A helical tyrosine, flanked by hydrophobic and acidic side chains, marked the binding site on the exodeoxyribonuclease 7 small subunit from Alphaproteobacteria. Variants of an antibody Fv were ranked against this target. All structures and binding effects were computed, and none was measured.

Target sequence: MDTPIEELTFEAALKELEGIVSRLESGDAPLDQAIALYERGDKLRRRCDDRLTAAQARIEAIRTDSEGRAVGTQPFAAG

Starting Fv, numbered sequentially along each chain: VH: QVQLVQSGAEVKKPGASVKVSCKGSGYRFFVYIMHWVRQAPGQRLEWIGEIGPFLGETKYNQKFKGRVTLTVDISASTAYMELSSLRSEDTAVYYCARMFVLSLRSEPFDIWGQGTLVTVSS VL: DVVMTQSPLSLPVTPGEPASISCRSSQSLFRIGLGNYLNWYLQKPGQSPQLLIYGASNRFSGVPDRFSGSGSGTDFTLKISRVEAEDVGVYYCMQTTQTPYTFGQGTKVEIK

Modelled complex:
Amino acid sequence: MDTPIEELTFEAALKELEGIVSRLESGDAPLDQAIALYERGDKLRRRCDDRLTAAQARIEAIRTDSEGRAVGTQPFAAG
Amino acid sequence: QVQLVQSGAEVKKPGASVKVSCKGSGYRFFVYIMHWVRQAPGQRLEWIGEIGPFLGETKYNQKFKGRVTLTVDISASTAYMELSSLRSEDTAVYYCARMFVLSLRSEPFDIWGQGTLVTVSS
Amino acid sequence: DVVMTQSPLSLPVTPGEPASISCRSSQSLFRIGLGNYLNWYLQKPGQSPQLLIYGASNRFSGVPDRFSGSGSGTDFTLKISRVEAEDVGVYYCMQTTQTPYTFGQGTKVEIK
Repeated sequence: MDTPIEELTFEAALKELEGIVSRLESGDAPLDQAIALYERGDKLRRRCDDRLTAAQARIEAIRTDSEGRAVGTQPFAAG
Repeated sequence: QVQLVQSGAEVKKPGASVKVSCKGSGYRFFVYIMHWVRQAPGQRLEWIGEIGPFLGETKYNQKFKGRVTLTVDISASTAYMELSSLRSEDTAVYYCARMFVLSLRSEPFDIWGQGTLVTVSS
Repeated sequence: DVVMTQSPLSLPVTPGEPASISCRSSQSLFRIGLGNYLNWYLQKPGQSPQLLIYGASNRFSGVPDRFSGSGSGTDFTLKISRVEAEDVGVYYCMQTTQTPYTFGQGTKVEIK
């Protein structure tokens, strides 16, 4: 049974995604397996992307607070 | 060998539509998103939109929204771009180019079609 | 839309000499953990564009090592250490951080 994506650490999700990418690029997987790999890979990609985007937004919010509120806008966003 | 082969040049009148085909070969078609890019004479390259090969999901440059339709026929390994309500400023070479579906660190547009000249004249 | 600005727009070079092309974006192309979403293409006369550099600094397979890319954030550079006759054409930078993907104006490199 594949580990549910929600249970993976970011590092584990990224490692699995890179493995799926390698397998799909090789072209060796049978069609049904390739479809399943694509579906799981797409979910992993979205999770990794969301986590990196959130991390960047959090860092930008910290910078804005440390510099005060001279710009008057809040860049922080979830997701 | 990996290649994208496009349909031949077209001459159209203003108000008409054009449909350009792009056939992929030498690779697994459904693991690449097909992108479309155009280049008017002497102008920079301009992204038109993309279509996912498996689910047919599309994303369009808002500049062309309502006039462009992207489709794909997986069984024929062929993508299509239809541009309607043609104007003289739509005269350009139209390219297809591929991008791998799952890459966070992609080699975008590693393969391009040869280009299709569309000429719109009155 | 992310605006991409190249300079120079025309670059006559002597064979064997270096060439340098600048690309600047209106917003950062950097993604934490993934790098810079800046790519370089060469369009030789009468041909389709071809990928040279991706991720600001990675040479695409088969691209000669005289081509190198550098930069981060909003400022990027493509260098050709020793220009050859086959390097003539128009060079484009392109960002892939967000749609619509956008290209620079192009830099025409030609032998003088």

That tyrosine, target Y38, met heavy F54, V101 and L102, while the light chain reached along the helix from target D49 to I59. Each trial made one substitution in the reference, the best design up to that point.

Trial 1, heavy F30K, replaced a CDR-H1 ring that rested against target L31 and A34. With the lysine in place, predicted binding fell. The variant could not be placed reliably, but a charged side chain probably suited this hydrophobic patch poorly.

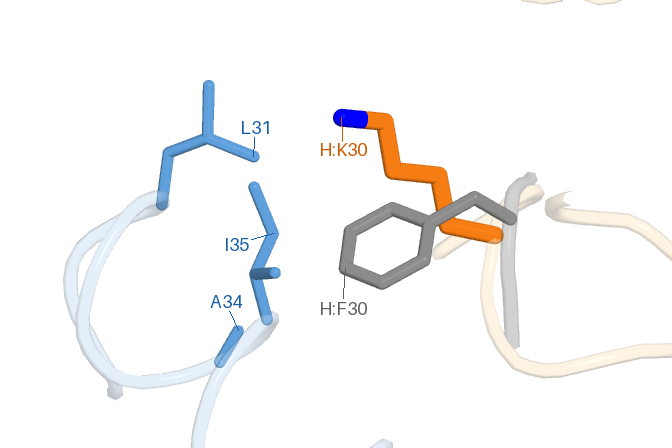
Heavy F30K, laid onto the earlier design's pose, beside target L31, A34 and I35, with the old side chain gray, the new one orange and target residues blue. Each close-up shows one of several predicted models, with close polar atoms joined by dashes; only those that persist from model to model count as bonds in the text.

Trial 2, heavy V101P, changed a CDR-H3 valine lying against target Y38. The change seemed to help in the predictions and was carried forward. Proline kept that contact, while heavy F30 gained target I35 and heavy L104 lost target R45. Its ring may have restrained the loop in a favorable shape.

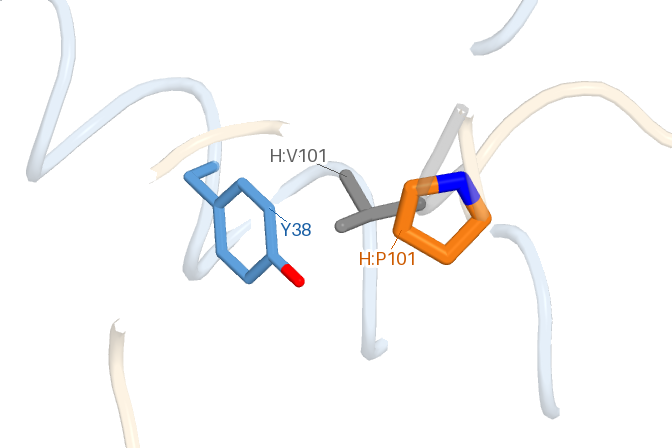
Heavy V101P beside target Y38.

Trial 3, heavy L102F, altered the leucine seated against target Y38, G41 and D42. Computed affinity turned out far lower. No dependable structure emerged, though the ring may have been too bulky for the space.

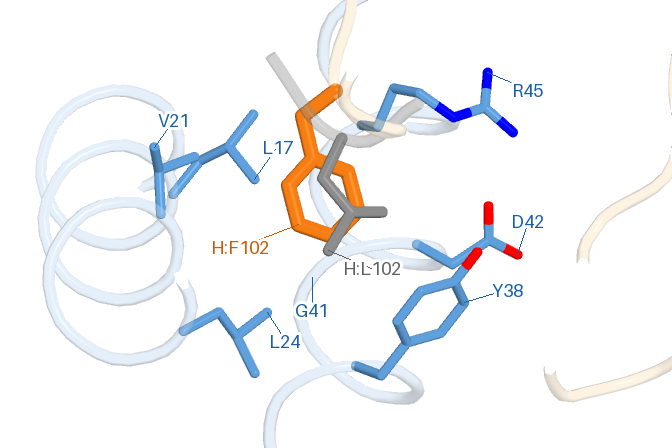
Heavy L102F among target residues including Y38, G41 and D42.

Trial 4, heavy P101I, exchanged the proline touching target Y38. Predicted binding was worse than that of the reference. The new contacts were uncertain, and the loss of proline's backbone restraint was a plausible cause.

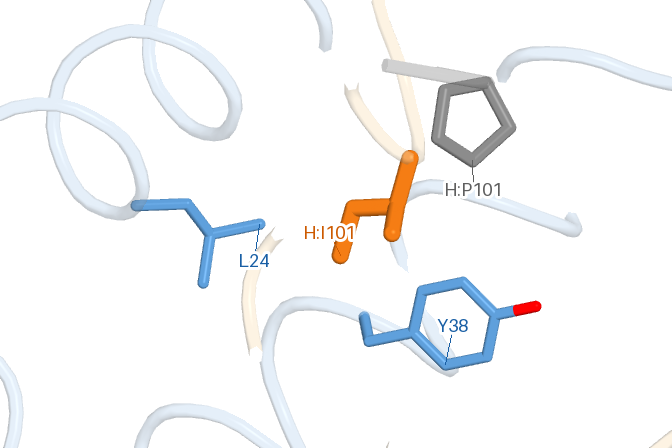
Heavy P101I with target L24 and Y38.

Trial 5, heavy I33D, changed a CDR-H1 residue that had no lasting contact with the target. Once aspartate was introduced, the modelled interaction strengthened, and the variant became the reference. The aspartate only grazed target Y38, so the contacts did not explain the gain.

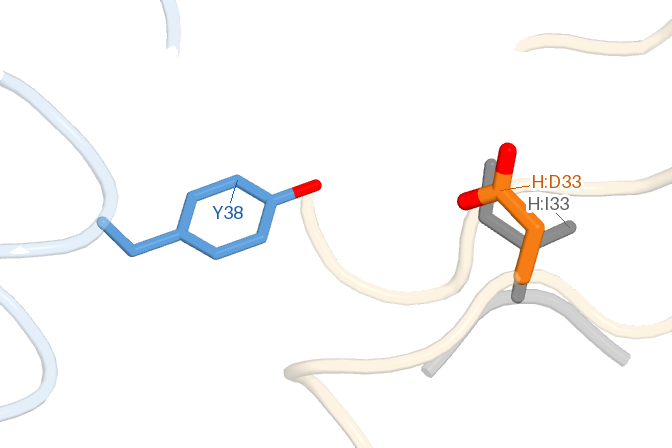
Heavy I33D near target Y38.

Trial 6, heavy V31E, put an acid where valine met target L24. The computed verdict was an impaired binder. Glutamate kept that contact, and the heavy P101 backbone gained a hydrogen bond to target R45. However, heavy R28 lost target A34, heavy F100 lost target L24, and heavy R105 lost its salt bridge to target E18. A charge at this nonpolar spot may have unsettled the surrounding fit.

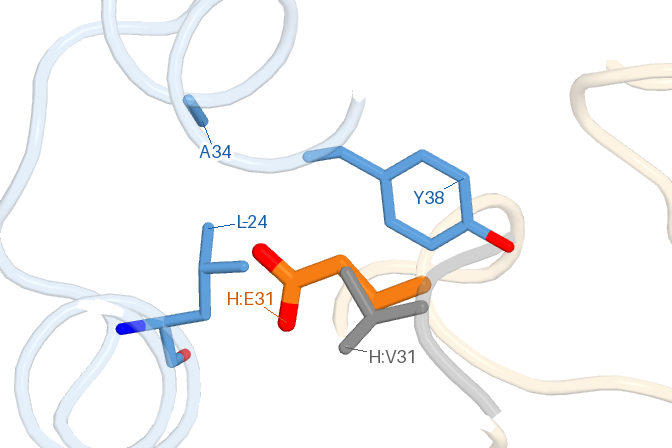
Heavy V31E with target L24, A34 and Y38.

Trial 7, heavy P101L, replaced the proline, which by then only brushed target Y38 and R45. With leucine in place, predicted binding fell sharply. No trustworthy placement was found. Proline had outranked valine, isoleucine and leucine despite its modest contacts, suggesting that it acted through loop shape.

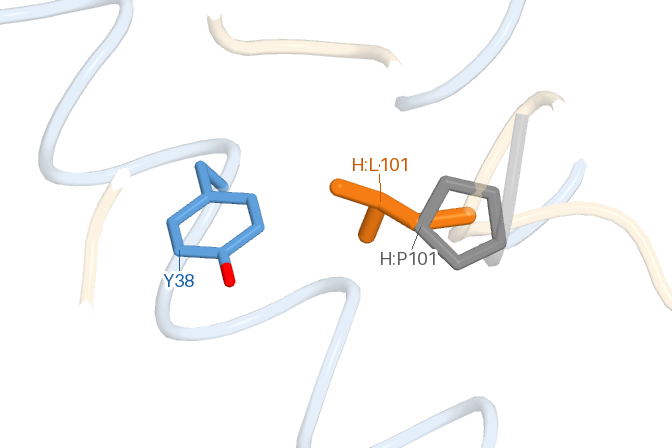
Heavy P101L beside target Y38.

Trial 8 repeated heavy L102F with heavy D33 present and the leucine still against target Y38, G41 and D42. The change seemed to hurt predicted binding badly. The bound arrangement was again unresolved, leaving crowding as a tentative explanation.

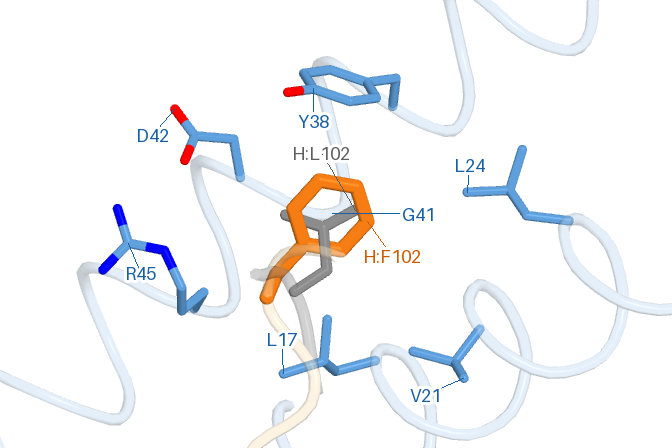
Heavy L102F with target residues including L24, Y38, G41 and D42.

Trial 9, heavy R28N, shortened a residue that hydrogen-bonded to the target A29 backbone and leaned on target A34. Computed affinity turned out lower. Asparagine merely skimmed target L24, while heavy V31 gained target Y38 and heavy F30 lost target I35. The amide was probably too short to reach arginine's partners.

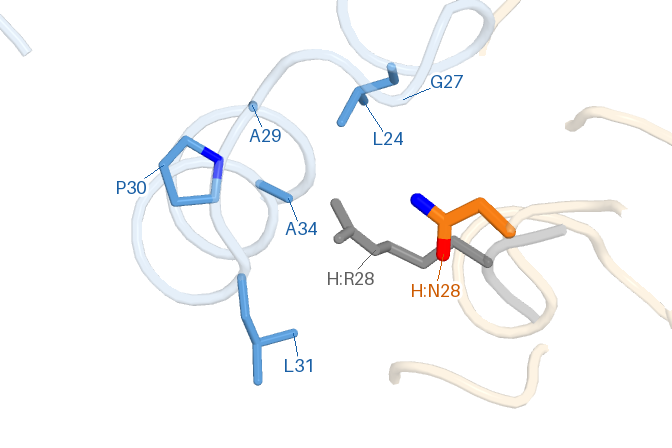
Heavy R28N near target residues including L24, A29 and A34.

Trial 10, heavy F100K, replaced a CDR-H3 ring covering target V21, L24 and E25. Predicted binding was far worse than that of the reference. Lysine kept only target E25, forming a salt bridge. Heavy Y32 and R28 gained hydrogen bonds, but heavy R28, F30 and F54 lost some packing. The polar gains apparently could not repay the lost hydrophobic burial.

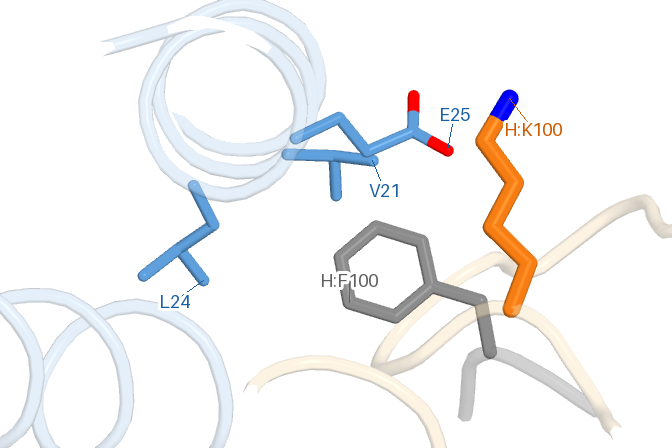
Heavy F100K with target V21, L24 and E25.

Trial 11, heavy L55Y, altered a CDR-H2 leucine with no consistent target partner. Once tyrosine was introduced, the modelled interaction strengthened, and the substitution was kept. The ring lay against target D42, although the salt bridge from heavy R105 to target E18 disappeared. The longer side chain likely helped by extending the contact surface.

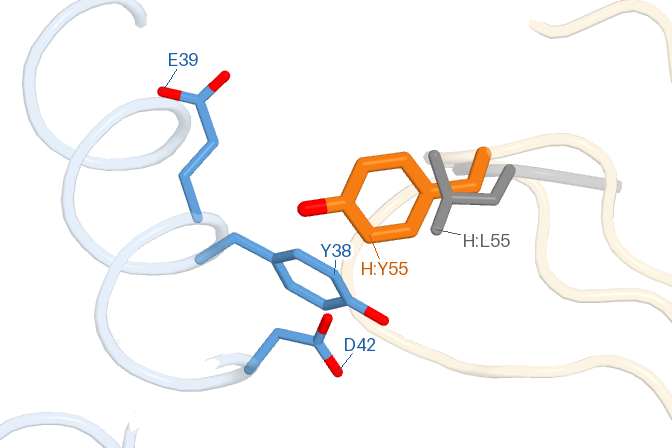
Heavy L55Y beside target Y38, E39 and D42.

Trial 12, heavy F30Y, added a hydroxyl to the ring then contacting target A34, I35 and Y38. The predicted verdict was a severely impaired binder. Tyrosine met target L31 instead, heavy R28 traded target A34 for G27, and heavy F54 lost target E39. Together with the lysine result, this suggested a patch intolerant of polar groups.

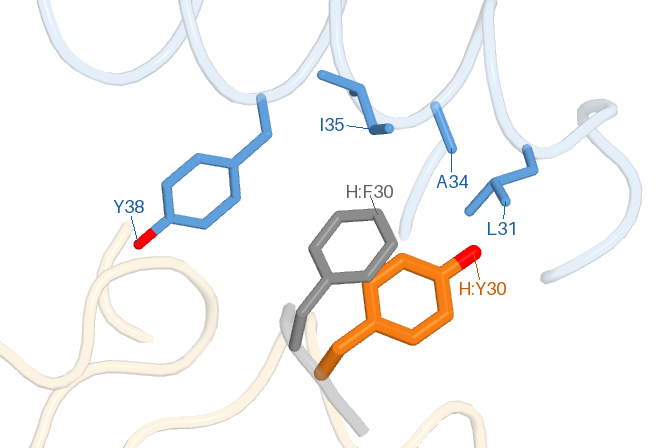
Heavy F30Y with target L31, A34, I35 and Y38.

Trial 13, heavy V31Y, enlarged the residue touching target L24. With tyrosine in place, predicted binding fell. The ring reached both target L24 and A34, but heavy R28 lost its own contact with the latter, so the two may have competed for room.

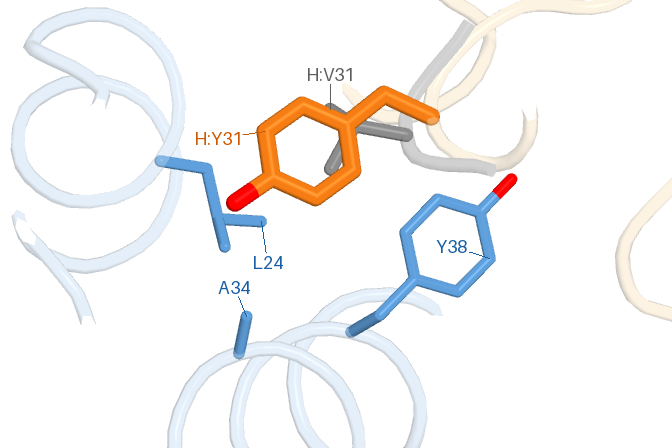
Heavy V31Y near target L24, A34 and Y38.

Trial 14, heavy V31W, put tryptophan in place of the same valine on target L24. The change seemed to hurt greatly in the predictions. Tryptophan spread across target L24, A34, I35 and Y38, and heavy Y55 gained a hydrogen bond to target D42. Yet heavy R28 and F30 both lost target A34, and the arginine's hydrogen bond moved from target A29 to G27. The large ring probably won its contacts by displacing its neighbors.

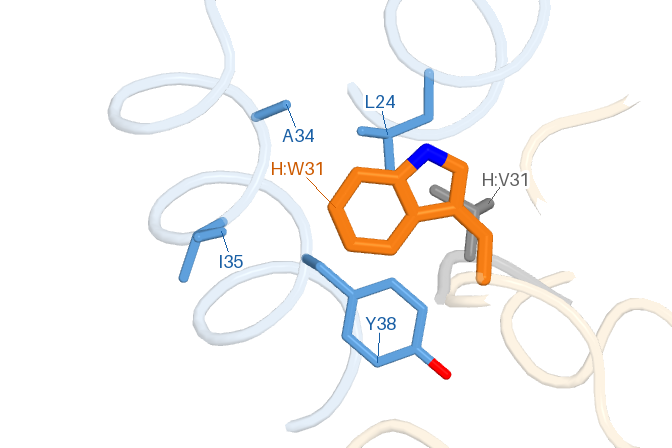
Heavy V31W with target L24, A34, I35 and Y38.

Trial 15 applied heavy L102F to the reference carrying heavy Y55, where leucine still met target Y38, G41 and D42. Computed affinity turned out lower. This time the ring could be placed, keeping those partners and adding target L17, L24 and R45. The wider contacts did not explain the loss, though a strained fit would agree with the earlier results.

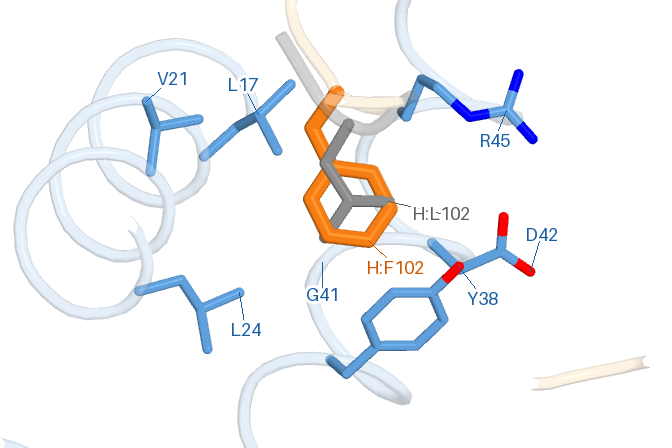
Heavy L102F among target L17, V21, L24, Y38, G41, D42 and R45.

Trial 16, heavy F100R, exchanged the ring lying over target V21, L24 and E25. Predicted binding was worse than that of the reference. Arginine retained target V21 and formed a salt bridge with target E25, to which heavy Y32 also hydrogen-bonded. It lost target L24, however, and heavy F30 lost target I35. As with lysine, pairing charges seemed a poor trade for nonpolar coverage.

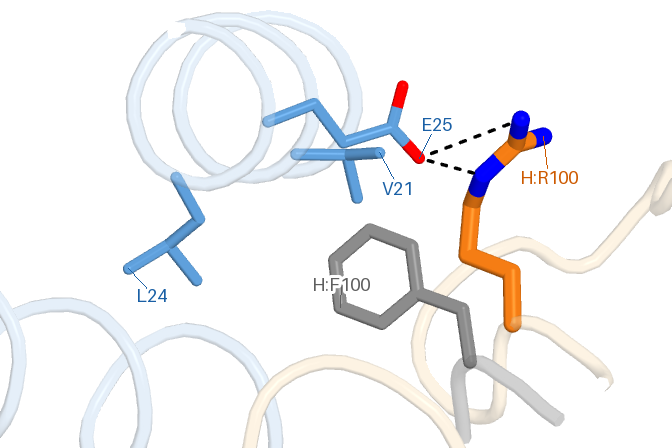
Heavy F100R beside target V21, L24 and E25.

The best design overall came from trial 11. It carried heavy I33D, L55Y and V101P, had a confidently modelled interface, and ranked far above the start in predicted binding.

Final sequence: VH: QVQLVQSGAEVKKPGASVKVSCKGSGYRFFVYDMHWVRQAPGQRLEWIGEIGPFYGETKYNQKFKGRVTLTVDISASTAYMELSSLRSEDTAVYYCARMFPLSLRSEPFDIWGQGTLVTVSS VL: DVVMTQSPLSLPVTPGEPASISCRSSQSLFRIGLGNYLNWYLQKPGQSPQLLIYGASNRFSGVPDRFSGSGSGTDFTLKISRVEAEDVGVYYCMQTTQTPYTFGQGTKVEIK

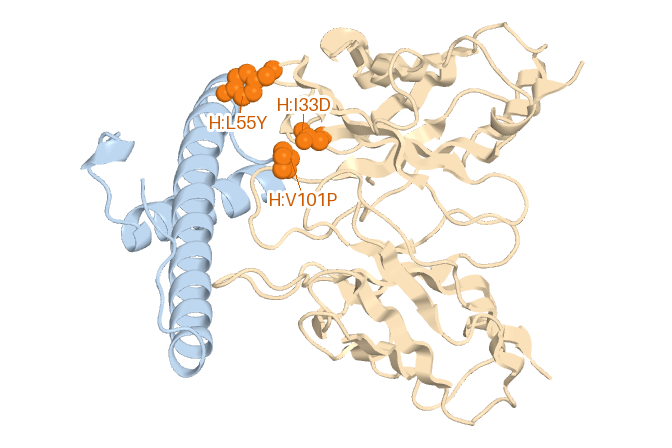
The whole final complex, with the target pale blue, the binder pale orange and the side chains at heavy I33D, L55Y and V101P as orange spheres.

Against this target, the predictions favored hydrophobic side chains of well-matched size. These were phenylalanine at heavy 30 over target A34, I35 and Y38, phenylalanine at heavy 100 over target V21 and L24, a compact valine at heavy 31, and leucine at heavy 102 beside target G41. They also favored the long arginine at heavy 28, proline at heavy 101, tyrosine at heavy 55 against target D42 and, for unclear reasons, aspartate at heavy 33.

Other parts of the modelled interface went untested. Heavy F54 and L104 added packing, heavy E57 paired with target R46, and light R31 paired with target D49. Light F30 and I32 made backbone hydrogen bonds to target Q56, and light L34 covered target L52.

The predictions argued against polar or charged groups at heavy 30, an acid or a large aromatic at heavy 31, positive charge at heavy 100, branched aliphatic residues at heavy 101 and phenylalanine at heavy 102. An added salt bridge or a wider footprint was not enough where it cost existing hydrophobic fit.